Biochemist: Which surface does the binder cover? The target is a putative Se/S carrier protein-like domain-containing protein from Bacillota, possibly just one domain of it.

Target: MLYYIFFKDTKNGQELYQLMKQNGIKCTIAPTPKTEDHCCGISILFYNIEDKALIEKLILENGIEILKFYEKEKDINPNRMRFC

Starting minibinder: SPYHFENAEDLMDFIKAVFQLRPMVAEFYKRKGAKSKKLKKEIDRKMKKIAKKEAKLKKKLKKKSLKKNMDEFARDAKEMKKELEEVMDLIINQ

Backbone model:
Amino acid sequence: MLYYIFFKDTKNGQELYQLMKQNGIKCTIAPTPKTEDHCCGISILFYNIEDKALIEKLILENGIEILKFYEKEKDINPNRMRFC
Amino acid sequence: SPYHFENAEDLMDFIKAVFQLRPMVAEFYKRKGAKSKKLKKEIDRKMKKIAKKEAKLKKKLKKKSLKKNMDEFARDAKEMKKELEEVMDLIINQ
Repeated sequence: MLYYIFFKDTKNGQELYQLMKQNGIKCTIAPTPKTEDHCCGISILFYNIEDKALIEKLILENGIEILKFYEKEKDINPNRMRFC
Repeated sequence: SPYHFENAEDLMDFIKAVFQLRPMVAEFYKRKGAKSKKLKKEIDRKMKKIAKKEAKLKKKLKKKSLKKNMDEFARDAKEMKKELEEVMDLIINQ
């Protein structure tokens, strides 16, 4: 499973990304799936569902605005594009 | 993870995302600043190099077929993304 965070705007995305990195959460910036995006074409991608509870806590405590969490199955074709 | 993409549309989406990431990193740098002159020089140098790479990549996209040159374009885009994330890490960890 790939876990996306669709942030409200670039400022919210930057601040959340910083908080996630500072808390040791493995994450990257990735293209938003084509059918979902209306911010910026980019989203935060994280890999461990166990990190979601901490991410939600960081969002709440720091007044971060996001649009939603989104889950996507990994592409199982070994020749398909991968971001990490 | 491998540097090749299965089709040109997915690669183009990735390239567009990298092009959107650069101004996001530039805005982040503007808001956070650098705590030292040494760090500022390093970030400025990296951002200047990245901007040159972006310009070259955009010129290549106009001149070369993405479908026929996918490995080259994938390599260039992944390098640029890595460099942009390195700049973000420098700012975050200062």

Structural biologist: Its first and third helices cover a target helix bearing Q14, E15 and Y17, along with a neighbouring strand from T28 to P31. All structures and binding effects here are computed from modelled interfaces, not measured.

Biochemist: Taking the starting binder as the incumbent, what does the replacement D76->L do?

Structural biologist: No change in binding is predicted. Neither aspartate nor leucine makes a lasting target contact from this spot in the third helix. The incumbent stays.

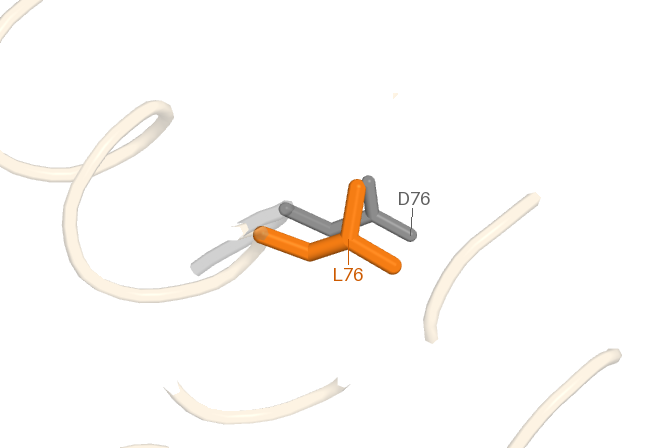
D76->L, with no target residue close enough to draw; close-ups show old side chains in gray, new ones in orange and target residues in blue. Only one of the repeated predictions is pictured each time, with dashes for its possible hydrogen bonds; the text counts only contacts that most of the models share.

Biochemist: And E6->K, in the binder's opening loop?

Structural biologist: It scores level with the incumbent and is not kept. The glutamate forms a salt bridge with target R80 but sits near the like-charged target D75. Lysine pairs with D75 instead, apparently an even trade.

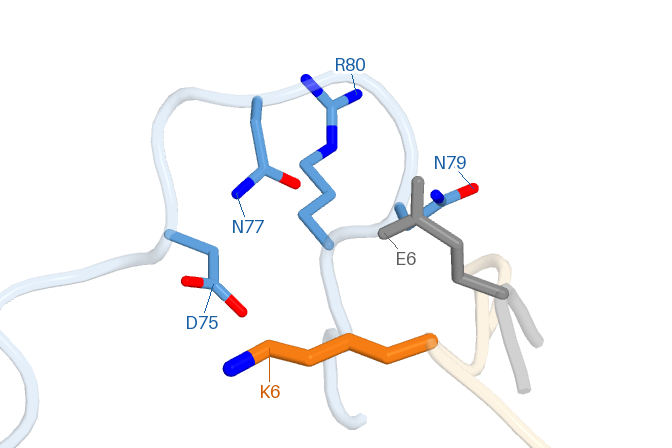
E6->K with target D75, N77, N79 and R80.

Biochemist: What about R31->M, in the first helix?

Structural biologist: That is predicted to impair binding severely. The arginine lies against target K11, hydrogen-bonds to Q14 and forms a salt bridge with E15. Methionine only grazes Q14, and binder K32 loses its bridge to E15 too. This polar patch seems to need the charge and hydrogen-bond donors that methionine lacks.

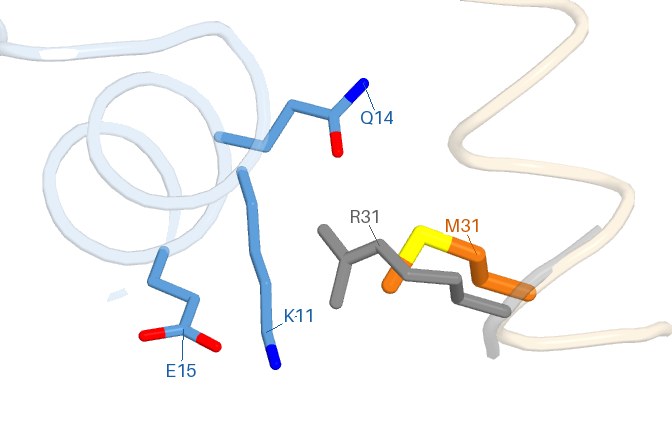
R31->M with target K11, Q14 and E15.

Biochemist: How does a mutant combining F5->L, E9->Y, A17->L and K78->R fare?

Structural biologist: It scores far below the incumbent, with no reliable binding arrangement. Beforehand, binder E9 pairs with target K34 and binder A17 rests on target P31, while binder F5 and K78 make no persistent contact. Leucine might crowd P31, but no single replacement can be blamed.

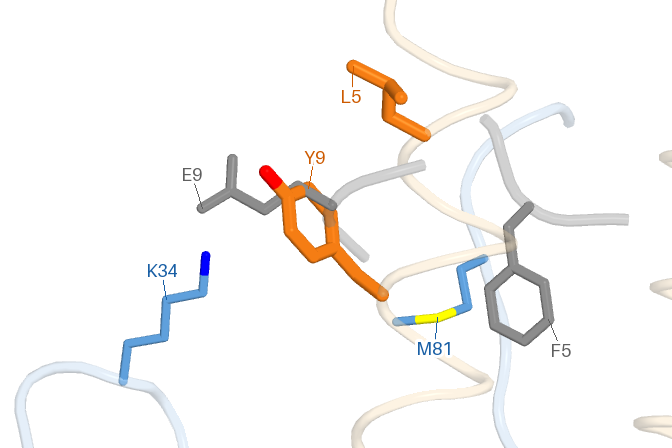
E9->Y and F5->L, laid onto the earlier design's pose, with target K34 and M81.

Biochemist: What happens with F28->L, in the first helix?

Structural biologist: It is expected to hurt badly. The ring lies across target Q14 and Q18, which leucine scarcely reaches. Binder R31 and K32 lose their salt bridges to target E15, and K32 its hydrogen bond to Q18, though binder Q20 gains packing against target I42. The ring may hold its polar neighbours in position.

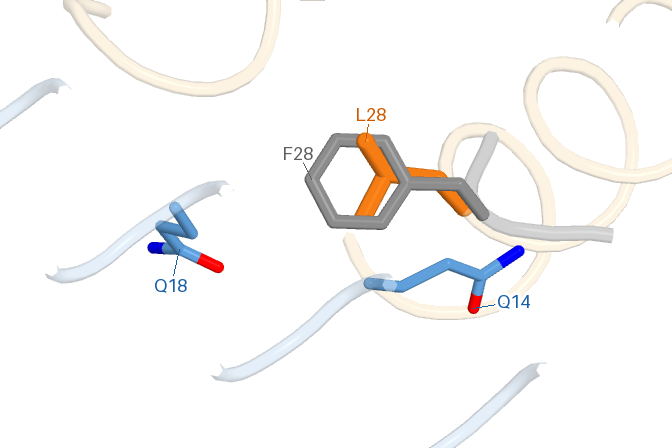
F28->L with target Q14 and Q18.

Biochemist: And S1->G, E6->K, Q20->L and E27->S together?

Structural biologist: This mutant outperforms the incumbent in silico and takes its place, carrying all four replacements forward. In the first helix, Q20 only skims target C40, G41 and I42, whereas leucine settles against G41 and I42, a nonpolar surface that should suit it. Serine at binder 27 turns a glancing contact with target Q14 into a hydrogen bond. Binder K6 now leans on target D75 rather than R80, and G1 gives up a faint touch on target C84. E6->K alone was neutral, but the credit cannot be assigned further.

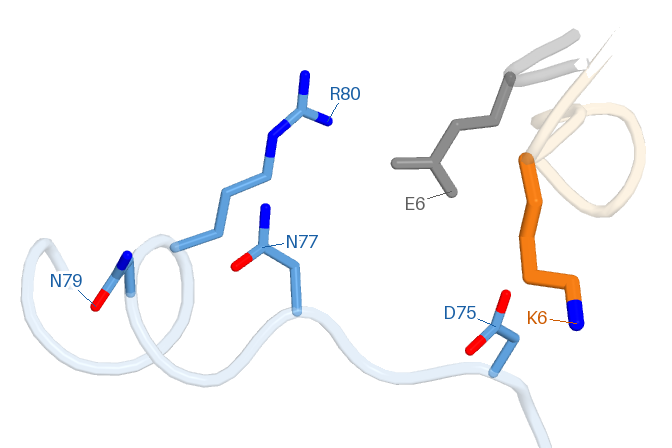
E6->K with target D75, N77, N79 and R80.

Biochemist: What does F28->N do to this incumbent?

Structural biologist: It is predicted to destabilize the complex greatly. Asparagine keeps the ring's contact with target Q14 but not Q18. Binder L20 also leaves target G41, M24 leaves target G13, and S27 loses its hydrogen bond to Q14. A small polar side chain apparently cannot keep this helix seated.

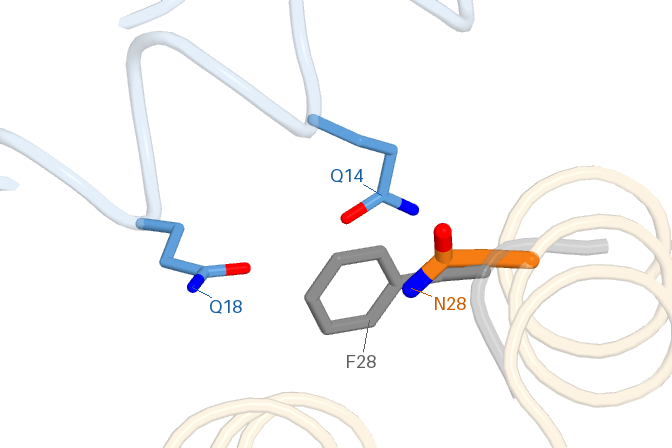
F28->N with target Q14 and Q18.

Biochemist: How about L21->W, in the same helix?

Structural biologist: It underperforms in silico. Leucine sits against target I29. Tryptophan reaches target I42 as well, but binder E85 loses its hydrogen bond to the I29 backbone. The bulkier ring may gain packing at the expense of the third helix's hold on the strand.

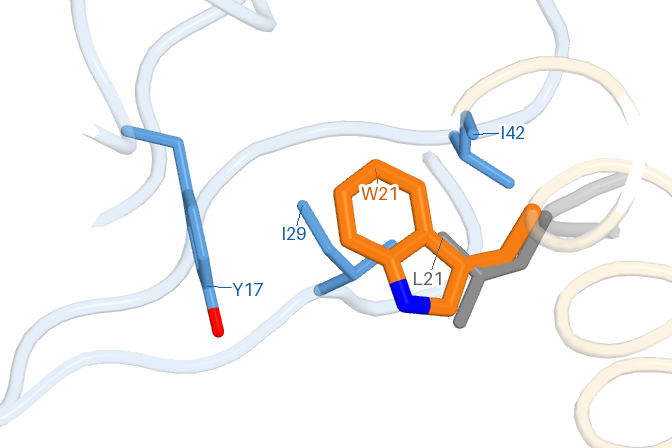
L21->W with target Y17, I29 and I42.

Biochemist: And next door, L20->F?

Structural biologist: That is expected to hurt. Phenylalanine retains leucine's contact with target I42 but exchanges G41 for C40. Leucine may fit this loop better, though the contacts do not clearly explain the loss.

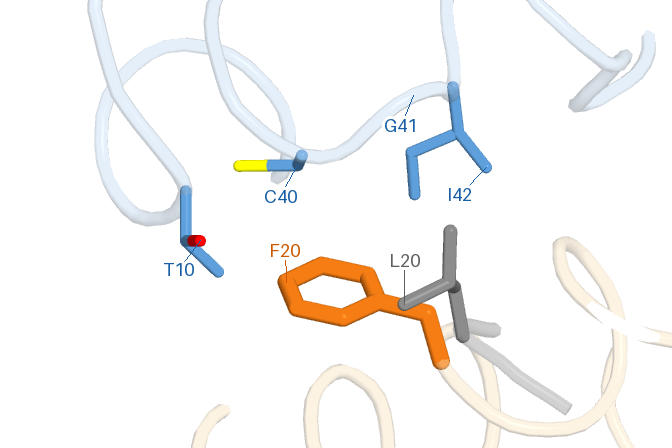
L20->F with target T10, C40, G41 and I42.

Biochemist: What about M24->F, a turn further along?

Structural biologist: It is predicted to improve binding, and this mutant becomes the incumbent. Methionine contacts target T10, G13 and Q14. Phenylalanine keeps those, and the backbone hydrogen bond with Q14, while extending to target F7, I29 and I42. The ring seems to fill a hydrophobic hollow between helix and sheet, where G13's lack of a side chain leaves room.

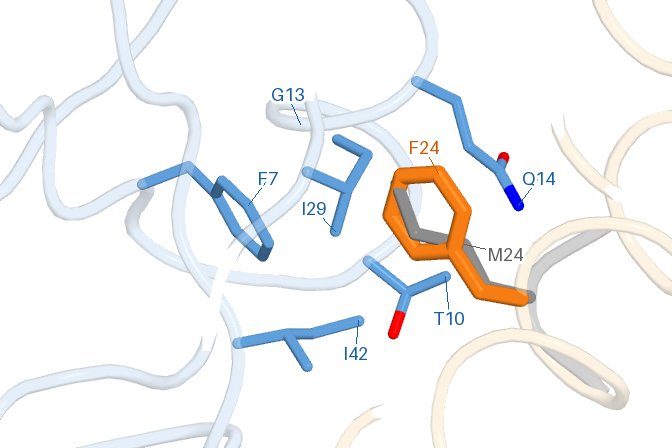
M24->F with target F7, T10, G13, Q14, I29 and I42.

Biochemist: What follows from E9->K, early in the first helix?

Structural biologist: Predicted binding is essentially unchanged, so the incumbent stands. The glutamate's salt bridge with target K34 disappears, as does binder D13's, and lysine finds no regular partner. These pairings seem to contribute little, perhaps because water competes for them.

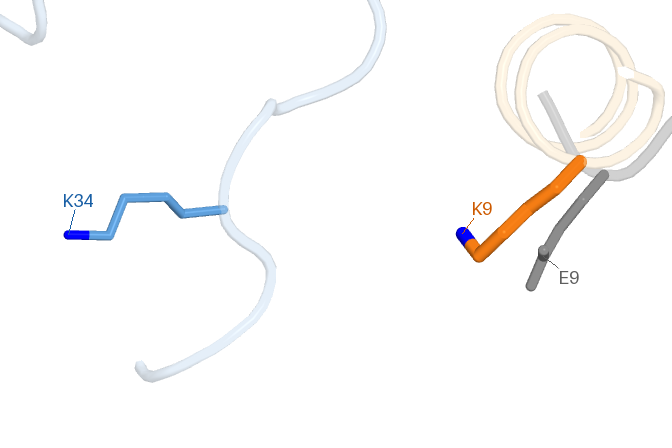
E9->K with target K34.

Biochemist: And F24->L?

Structural biologist: It scores below the incumbent. Leucine preserves contact with target T10 and Q14, including the backbone hydrogen bond, but loses F7, G13, I29 and I42. As with methionine, being hydrophobic appears insufficient without the ring's size and shape.

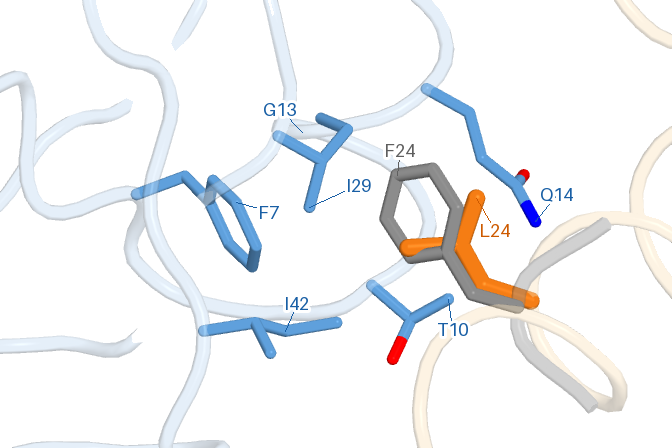
F24->L with target F7, T10, G13, Q14, I29 and I42.

Biochemist: How does F28->E compare?

Structural biologist: It underperforms by a wide margin in silico. Glutamate touches target Q14 but not Q18, and binder K32 loses its salt bridge with target E15. Binder H4 gains contact with target M81 and binder R31 moves away from the like-charged target K11, evidently without compensating. Leucine, asparagine and glutamate differ chemically, so the missing broad ring is the likely common cause.

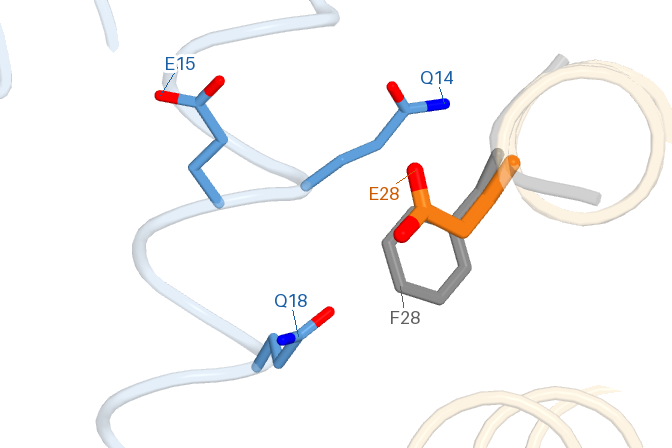
F28->E with target Q14, E15 and Q18.

Biochemist: What about Y3->V, F14->V, D89->W and I92->Q in one mutant?

Structural biologist: Binding is predicted to be heavily impaired, and the mutant cannot be placed with confidence. In the incumbent, binder Y3 and F14 cover target A30 and P31 respectively. From the third helix, D89 pairs with target K21, while I92 nestles among target Y17, Q18, K21 and Q22. Smaller side chains, a lost charge and an added polar group could each contribute.

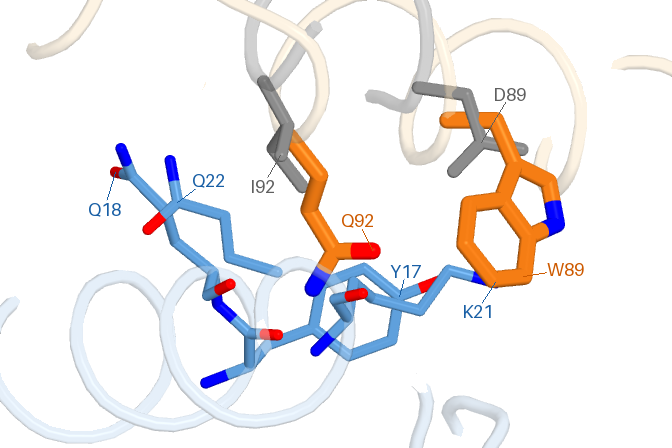
I92->Q and D89->W, laid onto the earlier design's pose, with target Y17, Q18, K21 and Q22.

Biochemist: And P2->K, A17->M, L20->A and E85->R?

Structural biologist: Together they are expected to hurt greatly, and no dependable pose emerges. The original binder residues meet target Y47 through P2, P31 through A17, and G41 and I42 through L20. Binder E85 hydrogen-bonds to target T28 and the I29 backbone. Arginine cannot accept hydrogen bonds as glutamate does, and alanine has less reach than leucine, but the causes cannot be separated.

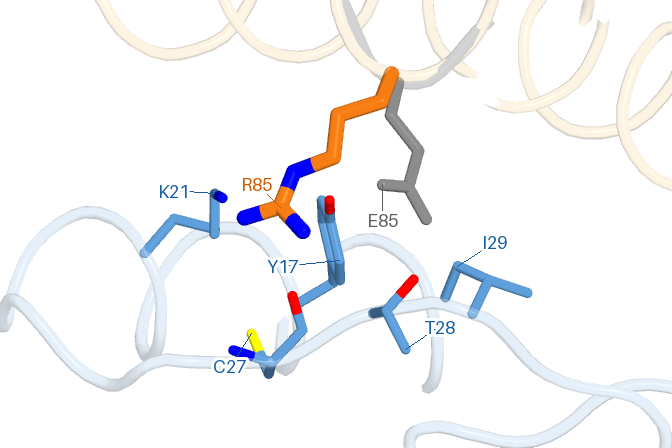
E85->R, laid onto the earlier design's pose, with target Y17, K21, C27, T28 and I29.

Biochemist: How do Y3->F, F24->L, R31->N and E85->V fare together?

Structural biologist: The mutant scores far below the incumbent, and its position on the target is uncertain. It alters the binder residues facing target A30, the hollow by G13, the Q14 and E15 patch, and the strand at T28. F24->L is predicted to hurt on its own, and the other replacements may add to that, but their shares are unknown.

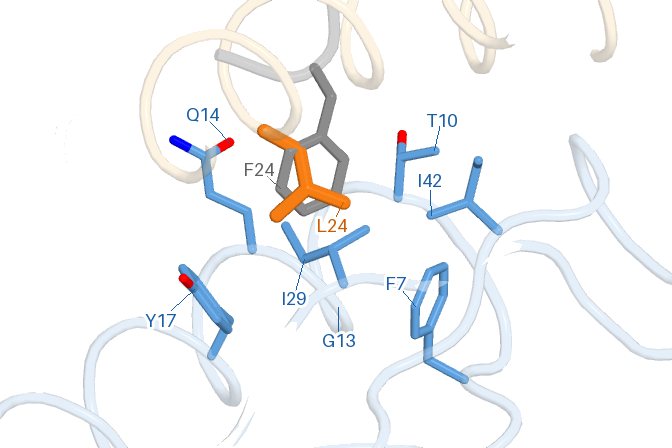
F24->L with target F7, T10, G13, Q14, Y17, I29 and I42.

Biochemist: Which design comes out best overall?

Structural biologist: The incumbent carrying S1->G, E6->K, Q20->L, M24->F and E27->S. It far outperforms the starting binder in silico, with a confidently predicted interface.

Its sequence: GPYHFKNAEDLMDFIKAVFLLRPFVASFYKRKGAKSKKLKKEIDRKMKKIAKKEAKLKKKLKKKSLKKNMDEFARDAKEMKKELEEVMDLIINQ

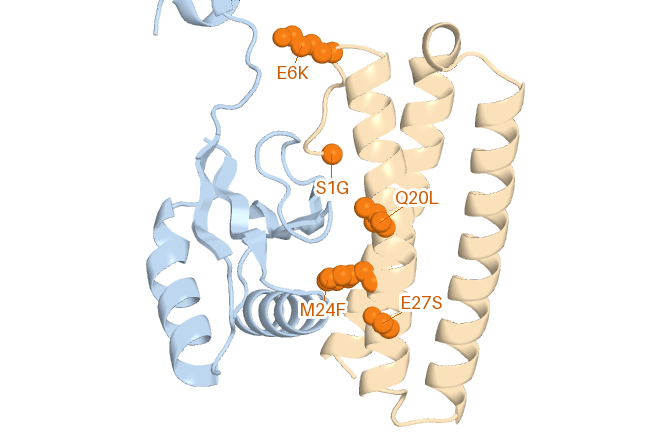
The whole final complex, with the target in pale blue, the binder in pale orange and side chains differing from the start as orange spheres.

Biochemist: So what does this target want from a binder?

Structural biologist: The predictions favor phenylalanine at binder 24, filling the hollow by target G13, and at 28, spanning target Q14 and Q18. They favor arginine at binder 31, facing target Q14 and E15, and leucine over larger aromatics at binder 20 and 21, against target I42 and I29. Binder S27, K32, E85 and I92 supply further hydrogen bonds and packing, though none is varied alone. Charge at binder 6 and 9 appears to matter little, as does the choice of aspartate or leucine at 76. Avoid shrinking the rings at binder 24 and 28, removing the polar tip at 31, or adding bulk at 20 and 21.